# Mutations in a nanobody designed against a RelE/ParE family toxin

Target, a type II toxin-antitoxin system RelE/ParE family toxin from Inquilinus: MPPAQQNLAEIVGYIATDNSVAVAYEVHGEITGQVDHLRDNPYLGRLGRIRGTRELVINRTPYIAAYRIVGDVVQVIRVQHGAQRWPRRF

Starting binder, a 117-residue nanobody: QVQLQESGGGLVQPGGSLRLSCAASGSIKYINDGGWYRQAPGKQRELVAAILYGWLILYADSVKGRFTISRDNAKNTVYLQMNSLKPEDTAVYYCTAHPGSDTKKYWGQGTQVTVSS

The two are predicted to dock like this:
């Protein structure tokens, strides 16, 4: 989904500037790899703070992926730092 | 299982060029993220370049403008074009890849690049 990819690119850019390109690369790999598991295990994440969504905690990172299940398709809505305030709706 | 095989290393004079290739094989349909690290004797391993999603590119400051990373999805291969090589680029270069649907990052065996007169 374009919004989630753009959101992740912003995170990667932030880490690359604030820390290092190596850390940005590692964090990107953790997020995308763990999110990809949702394809075969869509209910792996917990019920989300926003109605109709679920949340996958990205192990070894401070990030959480918000997603929804529409039929047989997992739609990743947003990747966000777990300490940030979440909107009441998407 | 995914195996990564580097090629293209060797001895080159300062100012020369080399093109490294990293071919992925095994249980892989595509490379989601690919990268190159290098390690010189007595130094810590450092990221040289990475290509994420096939479009988001990261470079170490020391190689910007001289090295170009790219990916060929049809061949499951990541390339590192190295131009204007300097003696300080001498190192073992390691390919890495994160294939889709697998959280594990895979490493190649390394290929030696030596830049010397």
């Amino acid at each position: 989904m374009p919004p989630a990819q753009q959101n992740l690119a912003e995170i990667v850019g932030y880490i690359a500037t604030d820390n290092s390109v190596a850390v940005a690369y590692e964090v990107h790999g953790e997020i995308t790899g763990q999110v990809d598991h949702l394809r075969d295990n869509p209910y792996l994440g917990r019920l989300g703070r926003i109605r109709g969504t679920r949340e996958l905690v990205i192990n070894r990172t401070p990030y959480i992926a918000a997603y929804r299940i529409v039929g047989d398709v997992v739609q990743v809505i947003r990747v966000q730092h777990g300490a940030q305030r979440w909107p009441r709706r998407f | 299982q995914v195996q990564l095989q580097e090629s293209g290393g060797g001895l080159v004079q300062p100012g020369g060029s080399l093109r490294l290739s990293c071919a992925a094989s095994g249980s892989i349909k595509y490379i989601n993220d690919g990268g190159w690290y290098r390690q010189a004797p007595g130094k810590q391993r450092e990221l040289v370049a990475a290509i994420l999603y096939g479009w988001l590119i990261l470079y170490a400051d020391s190689v910007k403008g001289r090295f170009t990373i790219s990916r060929d999805n049809a061949k499951n291969t990541v390339y590192l074009q190295m131009n204007s090589l300097k003696p300080e680029d001498t190192a073992v270069y390691y390919c890495t890849a994160h294939p889709g649907s697998d959280t594990k990052k895979y490493w190649g065996q390394g290929t030696q690049v030596t830049v010397s007169s």

The site was largely helical. Target Y25 lay at its center, ringed by binder G35, Y37, L47, A50, L52, L58 and T96. CDR2 covered a nonpolar patch formed by target A9, V12 and V21, CDR1 and CDR2 met at target H28, and CDR3 ran along the target from E26 to H37. Numbering is sequential along each chain and follows no antibody scheme.

All structures and binding effects came from a predictive model, so they are plausible estimates rather than measurements.

## Design 1: G35R/Y53N

Binder G35 in CDR1 hydrogen-bonded to target Y25 through its backbone, while Y53 in CDR2 rested against target Q5, L8, H28 and T32. With both mutated, predicted affinity was far lower than for the starting design. No reliable complex emerged. Arginine may have crowded target Y25, although the two effects were not separated.

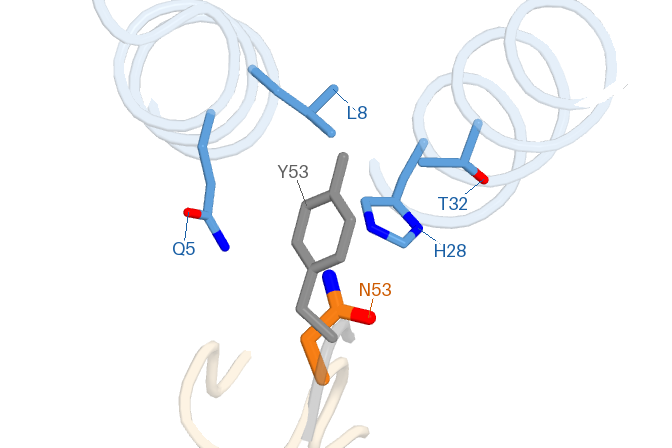
Y53N with target Q5, L8, H28 and T32, showing the old side chain in gray, the new in orange and target residues in blue. Throughout, dashed lines are the polar contacts of just the one model drawn; some don't hold up in repeat predictions, and the text doesn't count them.

## Design 2: N32L/A50M

Binder N32 in CDR1 only grazed target H28 and T32, and A50 in CDR2 sat against target Y25. The double mutant was inferior by the score to the starting design. Its placement was uncertain. Methionine was possibly too long for the space beside target Y25, but N32L could also have contributed.

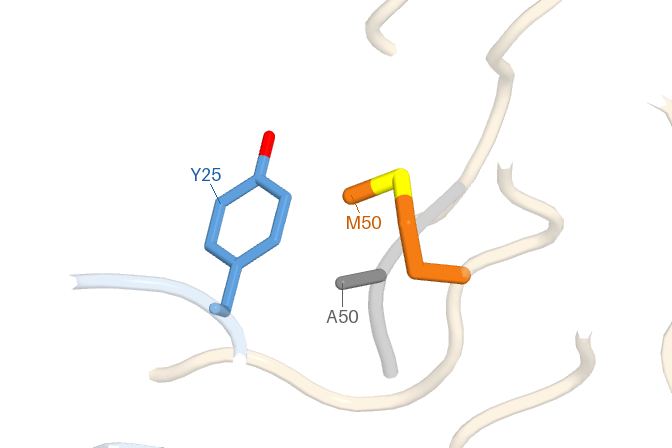
A50M beside target Y25.

## Design 3: D33W

In CDR1, binder D33 formed a hydrogen bond with target H28. Tryptophan there gave lower predicted affinity than the running best. The model settled on no clear binding mode; presumably the bulky ring fitted poorly and could not replace the carboxylate as a hydrogen-bond acceptor.

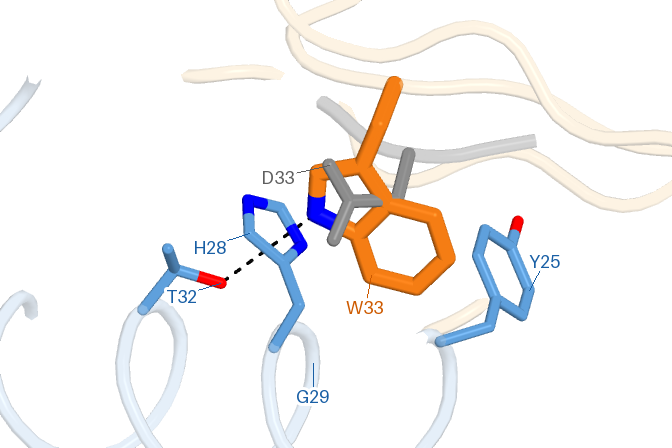
D33W with target Y25, H28, G29 and T32.

## Design 4: G35E

This mutation replaced only binder G35, whose backbone bonded to target Y25. By the score, the design was far inferior to the running best. It could not be placed with confidence. Since designs with either charge here fared badly, lack of room was a likelier cause than electrostatics.

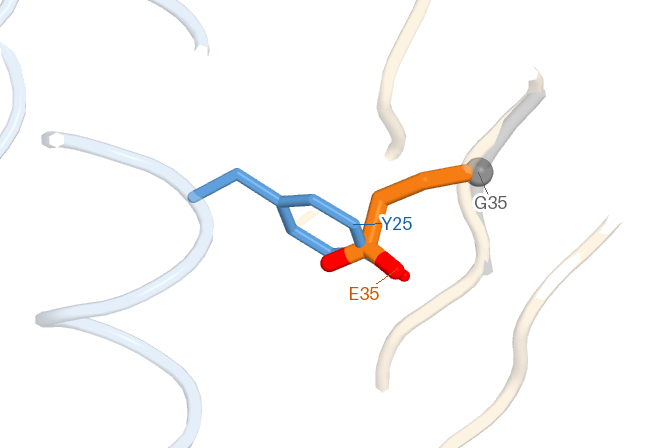
G35E laid onto the earlier design's pose, with target Y25.

## Design 5: Y53I/Y59L

Both mutations fell in CDR2, where Y53 spanned target Q5, L8, H28 and T32, and binder Y59 merely brushed target V21. Predicted affinity was about the same, and the starting design remained the running best. Binder I53 reached only target L8 and H28. Binder D33 added contacts with target Y25 and H28, while binder L52 lost target V12, so gains and losses may have cancelled.

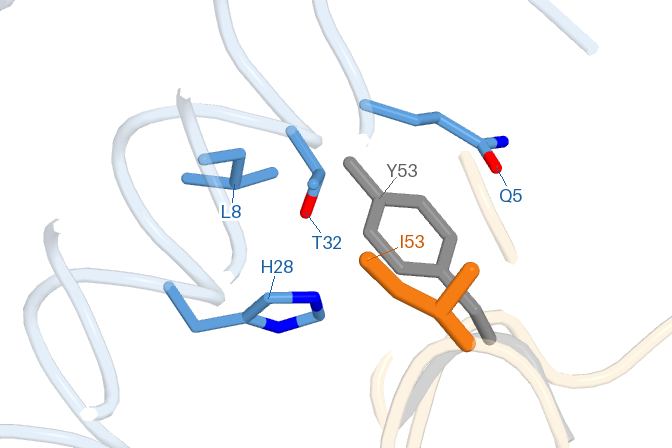
Y53I with target Q5, L8, H28 and T32.

## Design 6: N32H

Binder N32, at the fringe of target H28 and T32, became histidine. The design was roughly level with the running best by the score and was not retained. The new ring leaned on target T32, but binder Y53 lost target L8 and H28, and binder L52 lost target V12, suggesting an even trade.

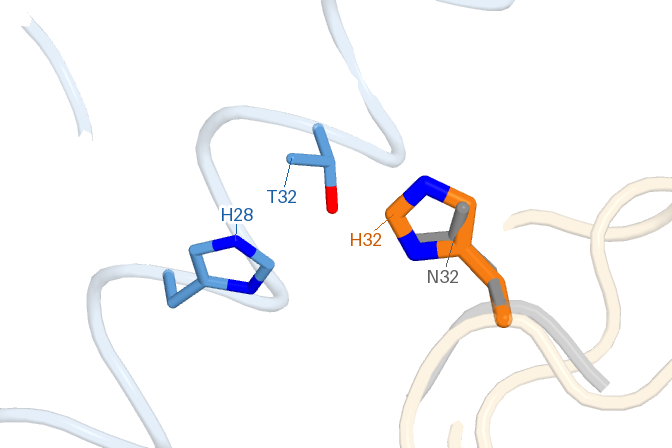
N32H with target H28 and T32.

## Design 7: L52Y/A97M

Binder L52 in CDR2 nestled among target V12, Y25 and H28, whereas A97 in CDR3 hardly reached target Y25. Enlarging both left predicted affinity far lower than that of the running best. The resulting pose was unreliable. Either residue could have overfilled the space around target Y25.

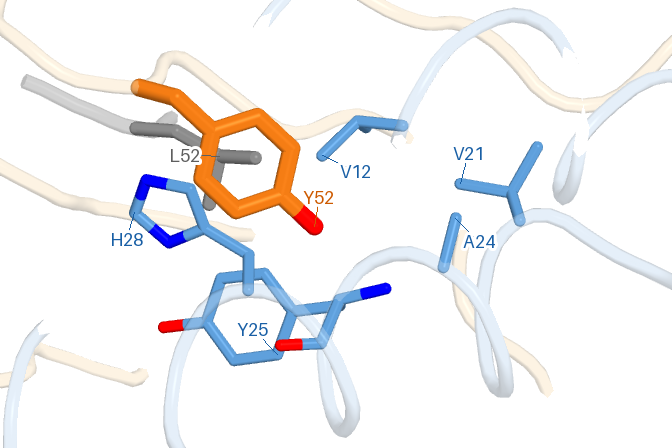
L52Y with target V12, V21, A24, Y25 and H28.

## Design 8: Y53S

Serine replaced binder Y53, removing the ring that lay across target Q5, L8, H28 and T32. Predicted affinity was higher, and this design became the running best. Binder S53 hydrogen-bonded to target H28. With tyrosine and isoleucine designs performing alike, a short polar link apparently suited this spot better than nonpolar bulk. Asparagine had been tried only alongside G35R and could not be judged separately.

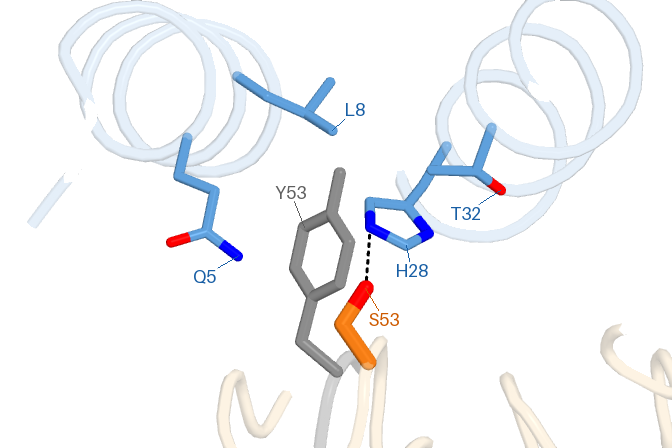
Y53S with target Q5, L8, H28 and T32.

## Design 9: A50F/H98Q

In the Y53S background, binder A50 abutted target Y25, and H98 in CDR3 made marginal contact with target G29. Mutating the pair produced a design far inferior by the score. No dependable interface was predicted. Phenylalanine probably competed with target Y25 for space, though a cost from H98Q was not excluded.

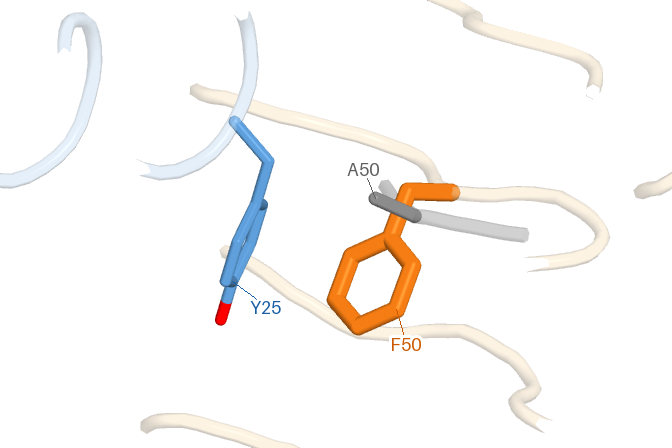
A50F beside target Y25.

## Design 10: L52R/K105V

Binder L52 contacted target V12, Y25 and H28, while K105 in CDR3 lay against target Y25 and formed a salt bridge with target E26. Relative to the running best, the double mutant had much lower predicted affinity. Its binding mode was unresolved. A long, charged arginine in a largely nonpolar pocket was a plausible cause, but valine also removed the lysine's reach and charge.

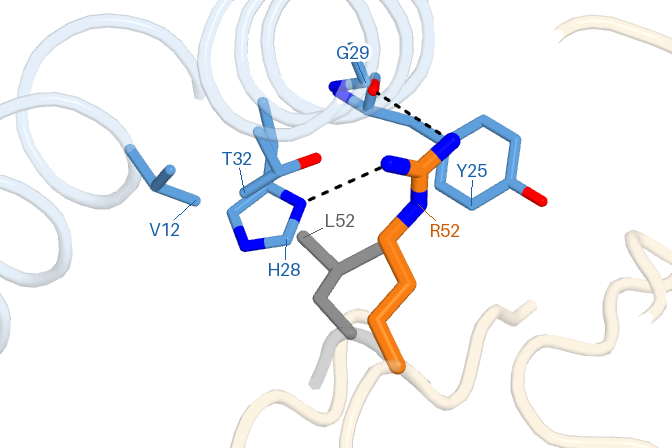
L52R with target V12, Y25, H28, G29 and T32.

## Design 11: D33N

Binder D33, a hydrogen-bond partner of target H28, was exchanged for its neutral amide counterpart. The result was inferior by the score to the running best. Binder N33 scarcely met target H28; binder L52 also lost target V12, and binder L58 lost target A24 and Y25. Asparagine is nearly the same size, so this result and D33W suggested that the carboxylate itself mattered.

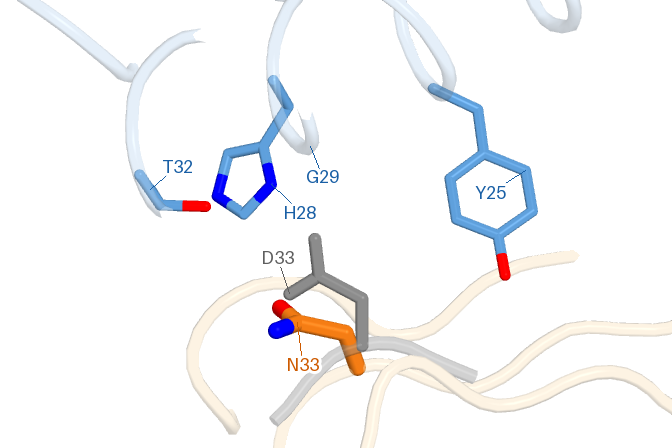
D33N with target Y25, H28, G29 and T32.

## Design 12: A50L

Binder A50, whose methyl group touched target Y25, was changed alone to leucine. Predicted affinity came out far lower than for the running best. The complex could not be modelled confidently. All three designs with a larger residue here had lost ground, consistent with a tight fit against the target ring.

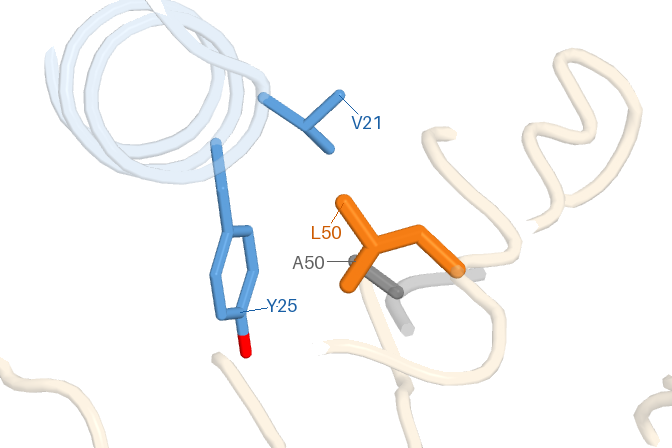
A50L with target V21 and Y25.

## Design 13: T103S

In CDR3, binder T103 lay against target G33 and H37. Serine left predicted affinity essentially unchanged, and the running best stood. The smaller residue kept only a faint contact with target G33, implying that the threonine methyl group contributed little.

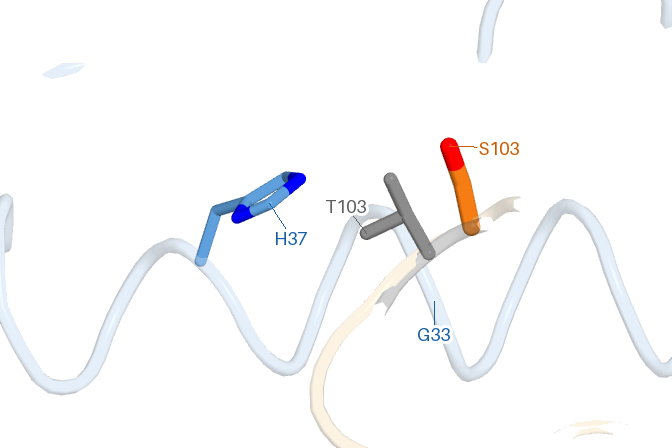
T103S with target G33 and H37.

## Design 14: L52D

Aspartate took the place of binder L52 amid target V12, Y25 and H28. By the score, this design was inferior to the running best. Binder D52 touched and hydrogen-bonded to target H28 but no longer reached the other two residues. Binder D33 and S53 both lost their bonds to that histidine, with D33 turning to target Y25. Binder W55 gained target L8, and binder L56 lost target A9. The new interactions apparently did not repay the lost nonpolar packing and displaced bonds.

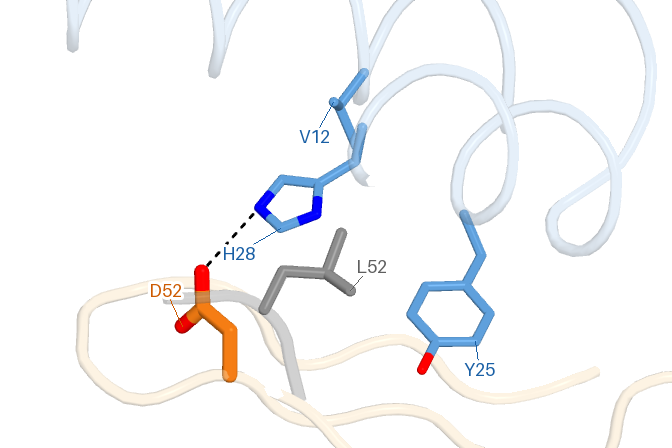
L52D with target V12, Y25 and H28.

## Design 15: K105L

Binder K105, which touched target Y25 and paired with the charge of target E26, became leucine. The design was superior by the score and, carrying Y53S/K105L, became the running best. Leucine kept the contact with target Y25, which gained backbone hydrogen bonds from binder G35 and T96, and binder H98 settled against target G29. The salt bridge disappeared, as did the bond from binder Y37 to target E26 and the contact of binder T103 with target H37. Closer seating around target Y25 seemingly outweighed those losses.

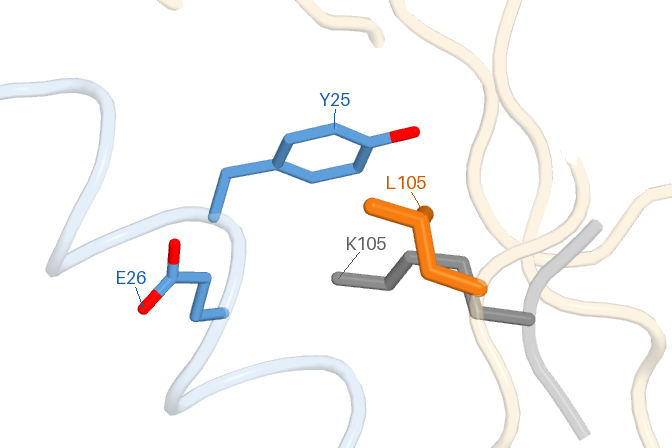
K105L with target Y25 and E26.

## Design 16: K29R/P99L

Neither binder K29 in CDR1 nor P99 in CDR3 made a persistent contact with the target. With both mutated, predicted affinity was higher than for the running best, and the pair was kept. Binder R29 formed a salt bridge with target D40, while binder L99 still had no stable partner. Arginine's guanidinium group pairs well with carboxylates and may explain the gain, but replacing proline could also have altered CDR3.

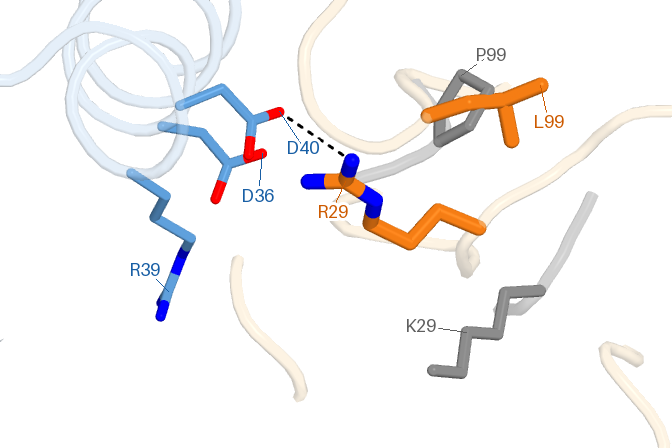
K29R/P99L with target D36, R39 and D40.

## The final design: K29R/Y53S/P99L/K105L

Design 16 was the best overall, with a confidently modelled interface and far higher predicted affinity than the starting nanobody.

Final sequence: QVQLQESGGGLVQPGGSLRLSCAASGSIRYINDGGWYRQAPGKQRELVAAILSGWLILYADSVKGRFTISRDNAKNTVYLQMNSLKPEDTAVYYCTAHLGSDTKLYWGQGTQVTVSS

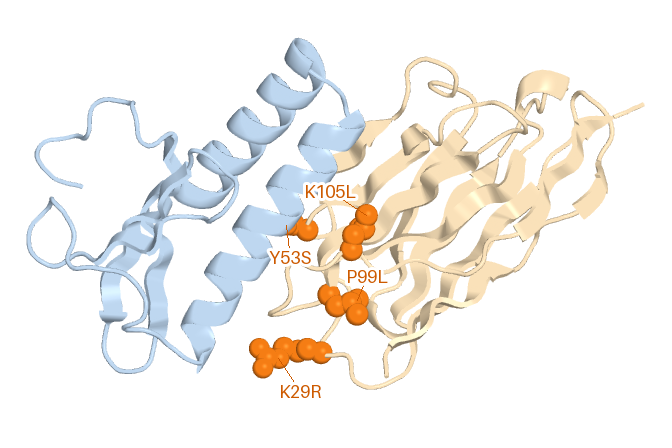
The whole final complex, with the target in pale blue, the binder in pale orange and side chains that differ from the start as orange spheres.

## What the target wants from a binder

The predictions favored a close fit around target Y25. Small binder residues G35 and A50 appeared to leave room for its ring, while binder Y37, L47, L52, H98 and L105 enclosed it and T96 supplied hydrogen bonds. Leucine was preferred to lysine at binder position 105, even at the cost of a salt bridge. Binder W55, L56 and L58 covered the nonpolar patch at target A9, V12 and V21, although they were never varied.

At target H28, the predictions favored short polar partners: a carboxylate at binder position 33 and serine at 53. At the rim, binder R29 reached target D40, but its benefit was seen only together with P99L. Binder positions 32, 59 and 103 tolerated some change.

The predictions argued against enlarging binder G35 or A50, removing the charge of D33, or making L52 charged. A bulkier residue at 52 was also suspect, though it was tested only in double mutants.